Substitutions in a minibinder against methylmalonyl-CoA epimerase

The target is methylmalonyl-CoA epimerase: MAPTQPNASSTANTATFLGNPMEICLVTRDYKRTISGLHALGVGPWRCYTFSPANTTNQTYRGQSSAFTLRVCFAELSPTMVYEVIQPVSGPNIFQEYLDAHGEGVHHIAYDMNGIPFEERVKKFEERGFVMSQGGSWMGKNHFAFFETEERTGTCFETYEFPADWDYPEPEEWFPQAP

The starting minibinder is: MSPAEELAAQFASLSGADANDPLDAMLKQRAKRMMRWYRYRIRNGDSGPDDEEELAFLQRLLDQIERRLRRNAQ

Predicted structure:
Amino acid sequence: MAPTQPNASSTANTATFLGNPMEICLVTRDYKRTISGLHALGVGPWRCYTFSPANTTNQTYRGQSSAFTLRVCFAELSPTMVYEVIQPVSGPNIFQEYLDAHGEGVHHIAYDMNGIPFEERVKKFEERGFVMSQGGSWMGKNHFAFFETEERTGTCFETYEFPADWDYPEPEEWFPQAP
Amino acid sequence: MSPAEELAAQFASLSGADANDPLDAMLKQRAKRMMRWYRYRIRNGDSGPDDEEELAFLQRLLDQIERRLRRNAQ
């Protein structure tokens, strides 16, 4: 008897250079309210972090150096997908841009790009006319990039890379509690 | 094919000279993400009939990925 999960491809998706989607992100003005609402719908538990200049290096925003601070929360939505909630806290950043222009909503989708090297990921977007809108390296090791894809595709695209020695830090906060 | 079996196939396809730490690190994080999801479902009583077996399979896969990462770091 087949399991109840659909037989979706979680391996390399060679139909597109983007690979598999792995994250959907909501941007909010109030992360506590938002993760509480999603928890009531069965999405959780949530692990919450602060990304700031103290722990996220090489921050860029629209081609310039930046010093943004973000509250970033994650919950497992499925074996292959993460739900993310971001509340911008301070500094120039694309999430505050979104809030200012559109209010709260879905900000981006992240793709694994089949694990190709990070610099190659950036090139693949740039050669197609999509420049990086924001980037940084969480804990100096988790490299992330967002691209100017909104006007031509309807949403922002992201990719990020883990080094071989990456381990997630313990969350600063769990909601409603640690699993 | 389950998501866990697909992940194992991807891990196996990266053997030999093409094994590299960024890809293995990605697979490790995906395995851990899957395990968190199955643990959550089991704890909350929402588990499917195969969730315990999927979790055990993922633990073995994670052990294999970690061994390859350690080998390549030496």

Every structure here is predicted, and every binding outcome is inferred from those predictions rather than measured.

Round 1. Asp21Glu, at the start of the binder's second helix, is predicted to be helpful. The aspartate has no consistent partner, whereas the glutamate rests against target Ala164, so the extra methylene probably supplies reach while keeping the charge. Although binder Tyr38 loses its contact with target Pro79, this design becomes the current lead.

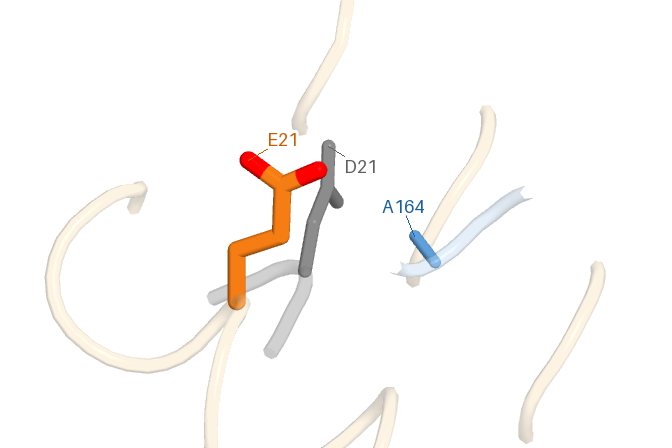
Asp21Glu near target Ala164, with the old side chain in gray, the new one in orange and the target in blue. These views use one predicted model apiece and draw its polar contacts as dashes; some don't hold up in repeat predictions, and the text doesn't count them.

Round 2. Leu23Val, Ala25Phe and Arg43Val, all in helix 2, are together predicted to be severely damaging and are dropped. In the current lead, Leu23 lies against target Gly115, Ala25 against target Ala164, and Arg43 hydrogen-bonds to the backbone of target Pro179. The variant cannot be placed reliably on the target. A phenyl ring may be too large for the alanine's space, but the shortened side chains at 23 and 43 could also be responsible.

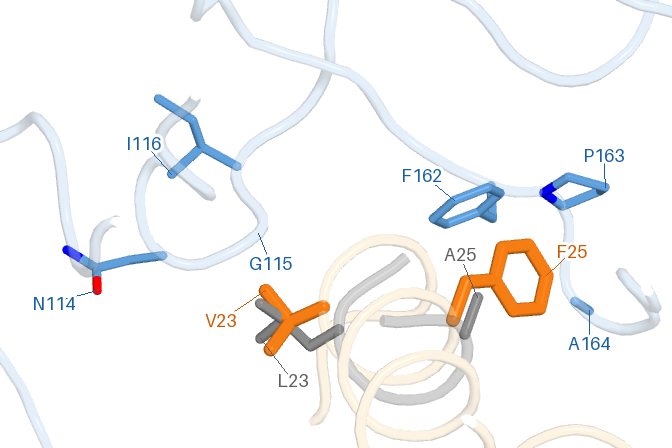
Leu23Val and Ala25Phe, with target Asn114 to Ile116 and Phe162 to Ala164.

Round 3. Pairing Arg33Lys with Trp37Asn is expected to reduce affinity sharply, so the current lead stands. Binder Arg33 forms a salt bridge with target Glu76, touches Val82 and hydrogen-bonds to Tyr160, while binder Trp37, a turn along the helix, covers target Glu76, Ser78 and Pro79. No dependable binding mode emerges for the variant. Lysine lacks arginine's spread of hydrogen-bond donors and asparagine lacks the broad ring, and either loss could matter.

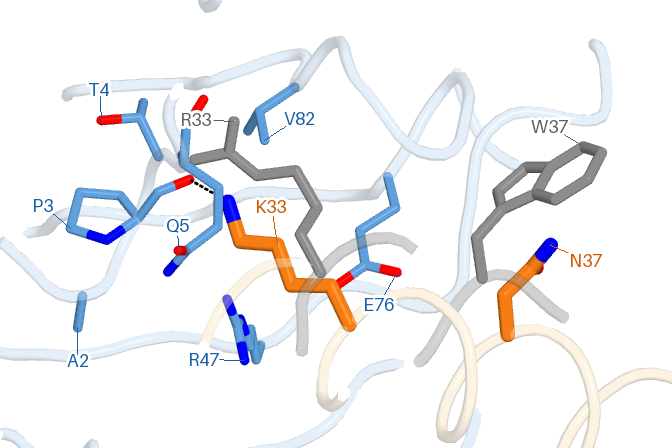
Arg33Lys and Trp37Asn, with target residues including Arg47, Glu76 and Val82.

Round 4. Glu21Asp, Arg33His and Arg36Gln are predicted to be harmful as a set and are not kept. The binder shifts, with its His33 hydrogen-bonding to target Arg47 and Glu76 and its Gln36 lying against target Pro179. Both salt bridges to target Glu76 disappear, and binder positions 21 and 25 lose touch with target Ala164. Weaker charge pairing is a plausible cause, though the set also undoes the gain of round 1.

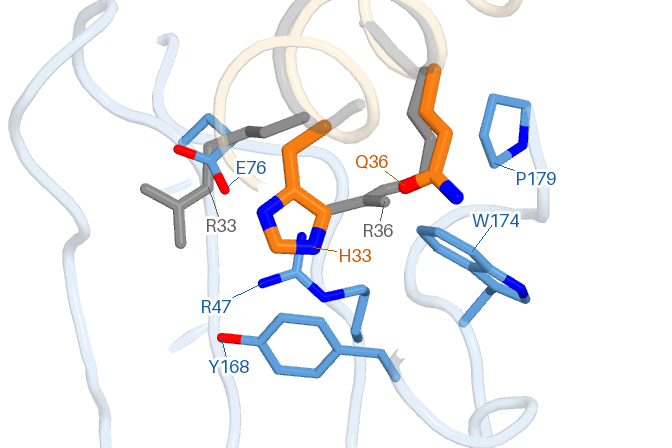
Arg33His and Arg36Gln near target Arg47, Glu76, Tyr168 and Pro179, with the old binder laid onto the new pose.

Round 5. Leu23His with Met34Ala is expected to enhance affinity, and both enter the current lead. Where the leucine simply leaned on target Gly115, His23 makes a backbone-to-backbone hydrogen bond with it, so the imidazole's role may be indirect. Ala34 still touches target Pro79, and binder Tyr38 regains its contact there. A smaller residue at 34 may let helix 2 settle against the proline, but the two substitutions cannot be credited separately.

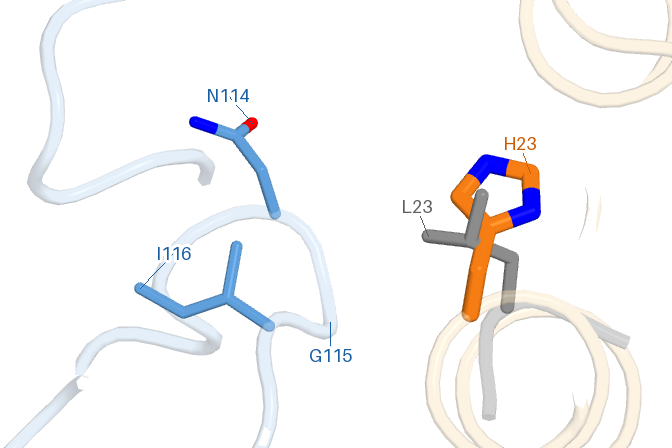
Leu23His beside target Asn114, Gly115 and Ile116.

Round 6. Gln10Arg, in helix 1, is predicted to be harmless but brings no gain, and it is not retained. The glutamine only grazes target Thr11 and Asn20, while the arginine forms a salt bridge with target Asp112 and a hydrogen bond with Asn114. Binder Arg30 also picks up contacts with target Pro21, Met22 and Thr80. Since Arg30 already pairs with that aspartate, a second positive charge may add little.

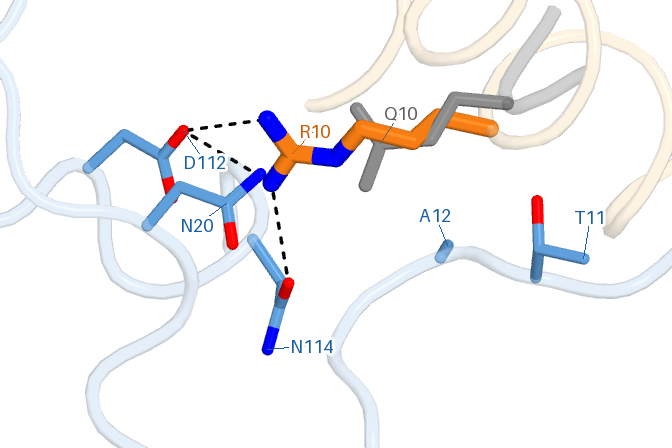
Gln10Arg with target Thr11, Asn20, Asp112 and Asn114.

Round 7. Pro22Val and Met26Thr together are predicted to be very harmful, and neither is kept. Near the start of helix 2, Pro22 sits against target Pro117 and Met26 stretches across target Asp112, Asn114 and Gly115. With both replaced, the binder has no well-defined position. Threonine is probably too short to span this target loop, and two beta-branched residues may also unsettle the helix.

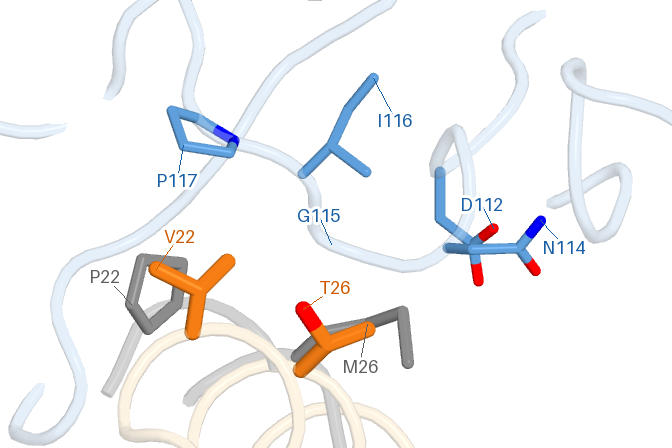
Met26Thr and Pro22Val, with target Asp112, Asn114, Gly115 and Pro117.

Round 8. The combination of Ser13Ala, Arg30Lys and Glu53Asp is predicted to be tolerated, leaving the current lead in place. Lys30 keeps the salt bridge to target Asp112 and lies against that residue, suggesting that either positive side chain will serve. Binder position 13 gives up only a glancing contact with target Ala8, and position 53, in helix 3, has no lasting partner in either form.

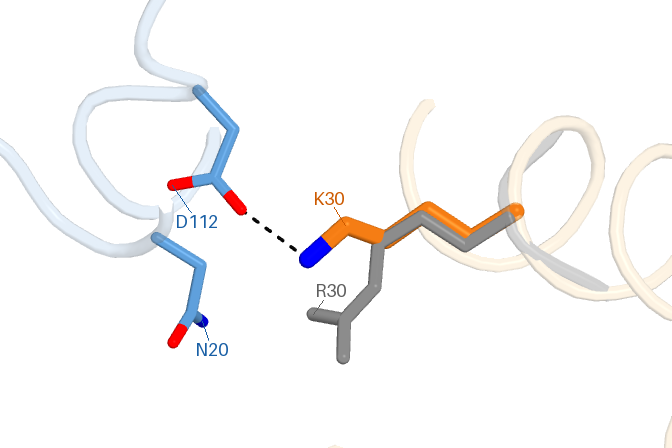
Arg30Lys with target Asn20 and Asp112.

Round 9. Glu21Trp, Pro22Leu and Trp37Thr are expected to reduce affinity greatly and are discarded. The original residues meet the target at Ala164 (lightly), Pro117 and the stretch from Glu76 to Pro79, respectively, and the variant yields no trustworthy complex. The result echoes rounds 3 and 7, which also remove the ring at binder position 37 or the proline at 22, although neither change is tested alone.

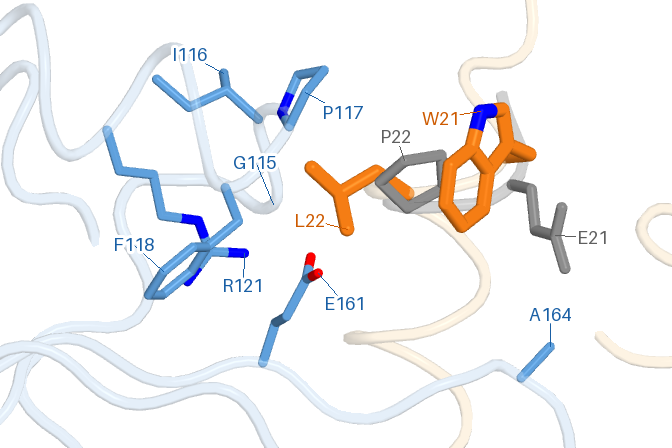
Glu21Trp and Pro22Leu near target Gly115, Pro117 and Ala164, with the variant laid onto the earlier design's pose.

Round 10. Asn20Thr, Arg30Lys and Trp37Tyr are predicted to be advantageous, and all three join the current lead. Thr20, in the loop before helix 2, brushes target Gly115, where the asparagine had no stable contact. Lys30 preserves the pairing with target Asp112, and Tyr37 covers target Glu76 to Pro79 as the tryptophan did. Binder Glu21 settles against target Ala164, while binder Arg36 leaves target Tyr168. These modest differences do not single out a cause.

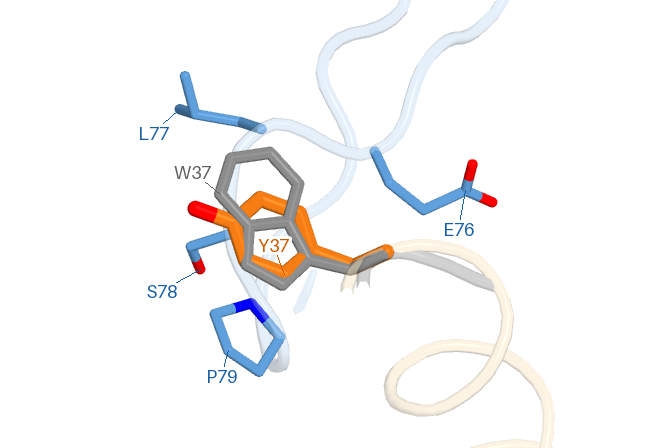
Trp37Tyr with target Glu76, Leu77, Ser78 and Pro79.

Round 11. With Tyr37Trp and Tyr40Thr, affinity is expected to stay about the same, and the current lead is unchanged. The tryptophan occupies much the same surface as the tyrosine and hydrogen-bonds to the backbone of target Leu77. Binder Tyr40 rested on target Pro45 and Pro179, whereas the threonine only skims Gly44 and Pro45. Unless the effects cancel, position 37 accepts either aromatic residue and the ring at 40 is dispensable.

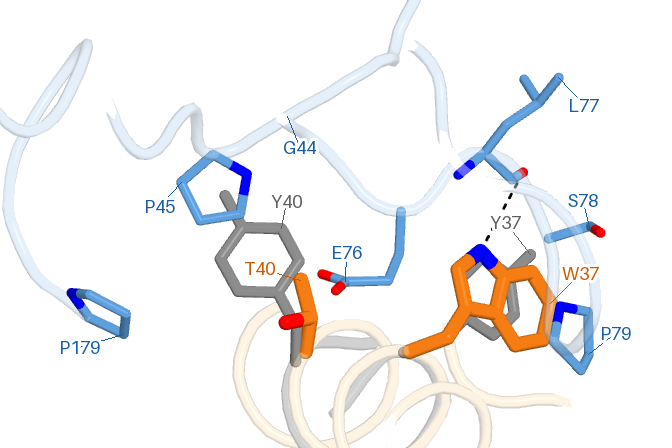
Tyr37Trp and Tyr40Thr, with target Gly44, Pro45, Glu76 to Pro79 and Pro179.

Round 12. Pro3Asp plus Lys32Phe is predicted to be highly damaging and is set aside. Asp3 still touches target Pro79, as the proline did. Phe32, however, finds no regular partner, where the lysine formed a salt bridge with target Asp167 and a hydrogen bond to the backbone of Trp166. Binder Gln29 also stops packing against that tryptophan. Losing these interactions is the most visible explanation, but the change in helix 1 may contribute.

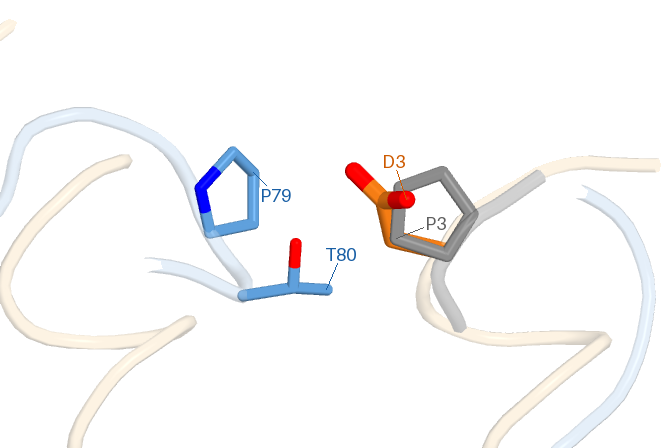
Pro3Asp beside target Pro79 and Thr80.

Round 13. Taken together, Gln10Arg, Ser13Ala and Tyr37Trp are predicted to be neutral, and none is carried forward. Arg10 again reaches target Asp112 and Asn114, Ala13 loses the serine's faint contact with target Thr11 and Ala12, and Trp37 stays over target Glu76, Ser78 and Pro79. As in round 6, an added salt bridge does not translate into stronger predicted binding.

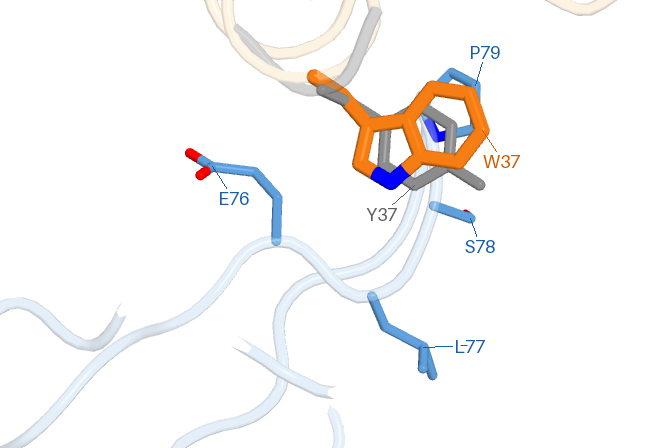
Tyr37Trp with target Glu76 to Pro79.

Round 14. Gln10Glu and Lys30Ile are jointly expected to reduce affinity, so the current lead is kept. Binder position 10 trades a slight contact with target Asn20 for packing against Thr11 and Ala12. Ile30 hardly reaches target Asp112 and cannot form the lysine's salt bridge, and binder Arg33 loses its hydrogen bond to target Tyr160. New contacts from binder His23 and Arg36 apparently do not compensate. The missing positive charge is a likely cause, perhaps compounded by the added acid.

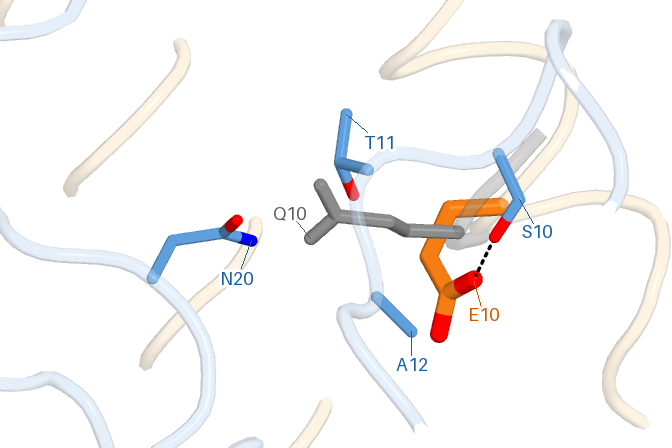
Gln10Glu with target Ser10, Thr11, Ala12 and Asn20.

Round 15. Pro3Leu alone is predicted to be harmful and is not adopted. The leucine keeps the contact with target Pro79 and adds Thr80, so the contacts do not explain the loss. Proline often suits the first turn of a helix and may help organize helix 1, which is a further reason not to blame round 12 wholly on Lys32Phe.

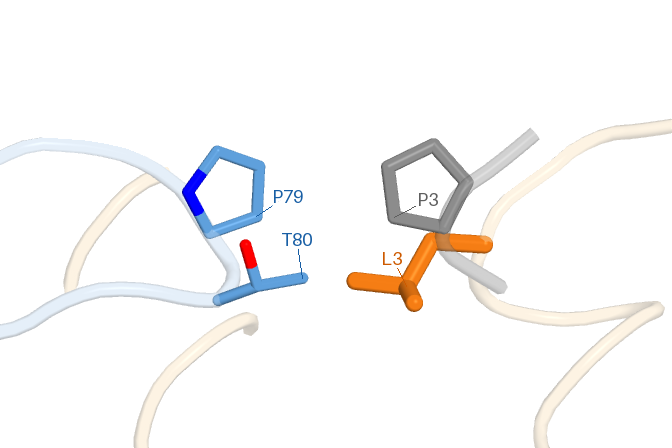
Pro3Leu beside target Pro79 and Thr80.

The best design overall is that of round 10, which is predicted to bind far better than the starting minibinder. It carries Asn20Thr, Asp21Glu, Leu23His, Arg30Lys, Met34Ala and Trp37Tyr.

Its sequence is: MSPAEELAAQFASLSGADATEPHDAMLKQKAKRAMRYYRYRIRNGDSGPDDEEELAFLQRLLDQIERRLRRNAQ

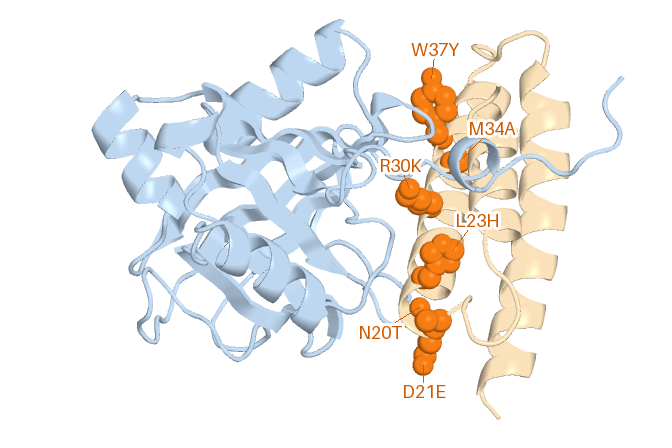
The whole final complex, with the target in pale blue, the binder in pale orange and the side chains that differ from the start as orange spheres.

Against this target, the predictions favor a binder whose second helix presents positive side chains to acidic residues: lysine or arginine at 30 for target Asp112, lysine at 32 for target Asp167, and arginines at 33 and 36 for the region around target Glu76. Between these patches, binder Gln29 meets target Phe162 and Trp166.

They also favor a close fit to the target's loops. Early in the helix, that means glutamate rather than aspartate at 21 and alanine at 25 against target Ala164, with proline at 22, histidine at 23 and a long methionine at 26 along target Asp112 to Pro117. Further on, target Pro79 is met by an aromatic residue at 37, by position 34, where alanine suffices, and by the binder's own Pro3.

The changes to avoid are removing the positive charges, shrinking positions 26 or 37, enlarging 25, and replacing the prolines at 3 and 22, though of these only the replacement of Pro3 is tested alone. Binder positions 13, 40 and 53 appear more forgiving, and an extra salt bridge from position 10 brings no predicted benefit.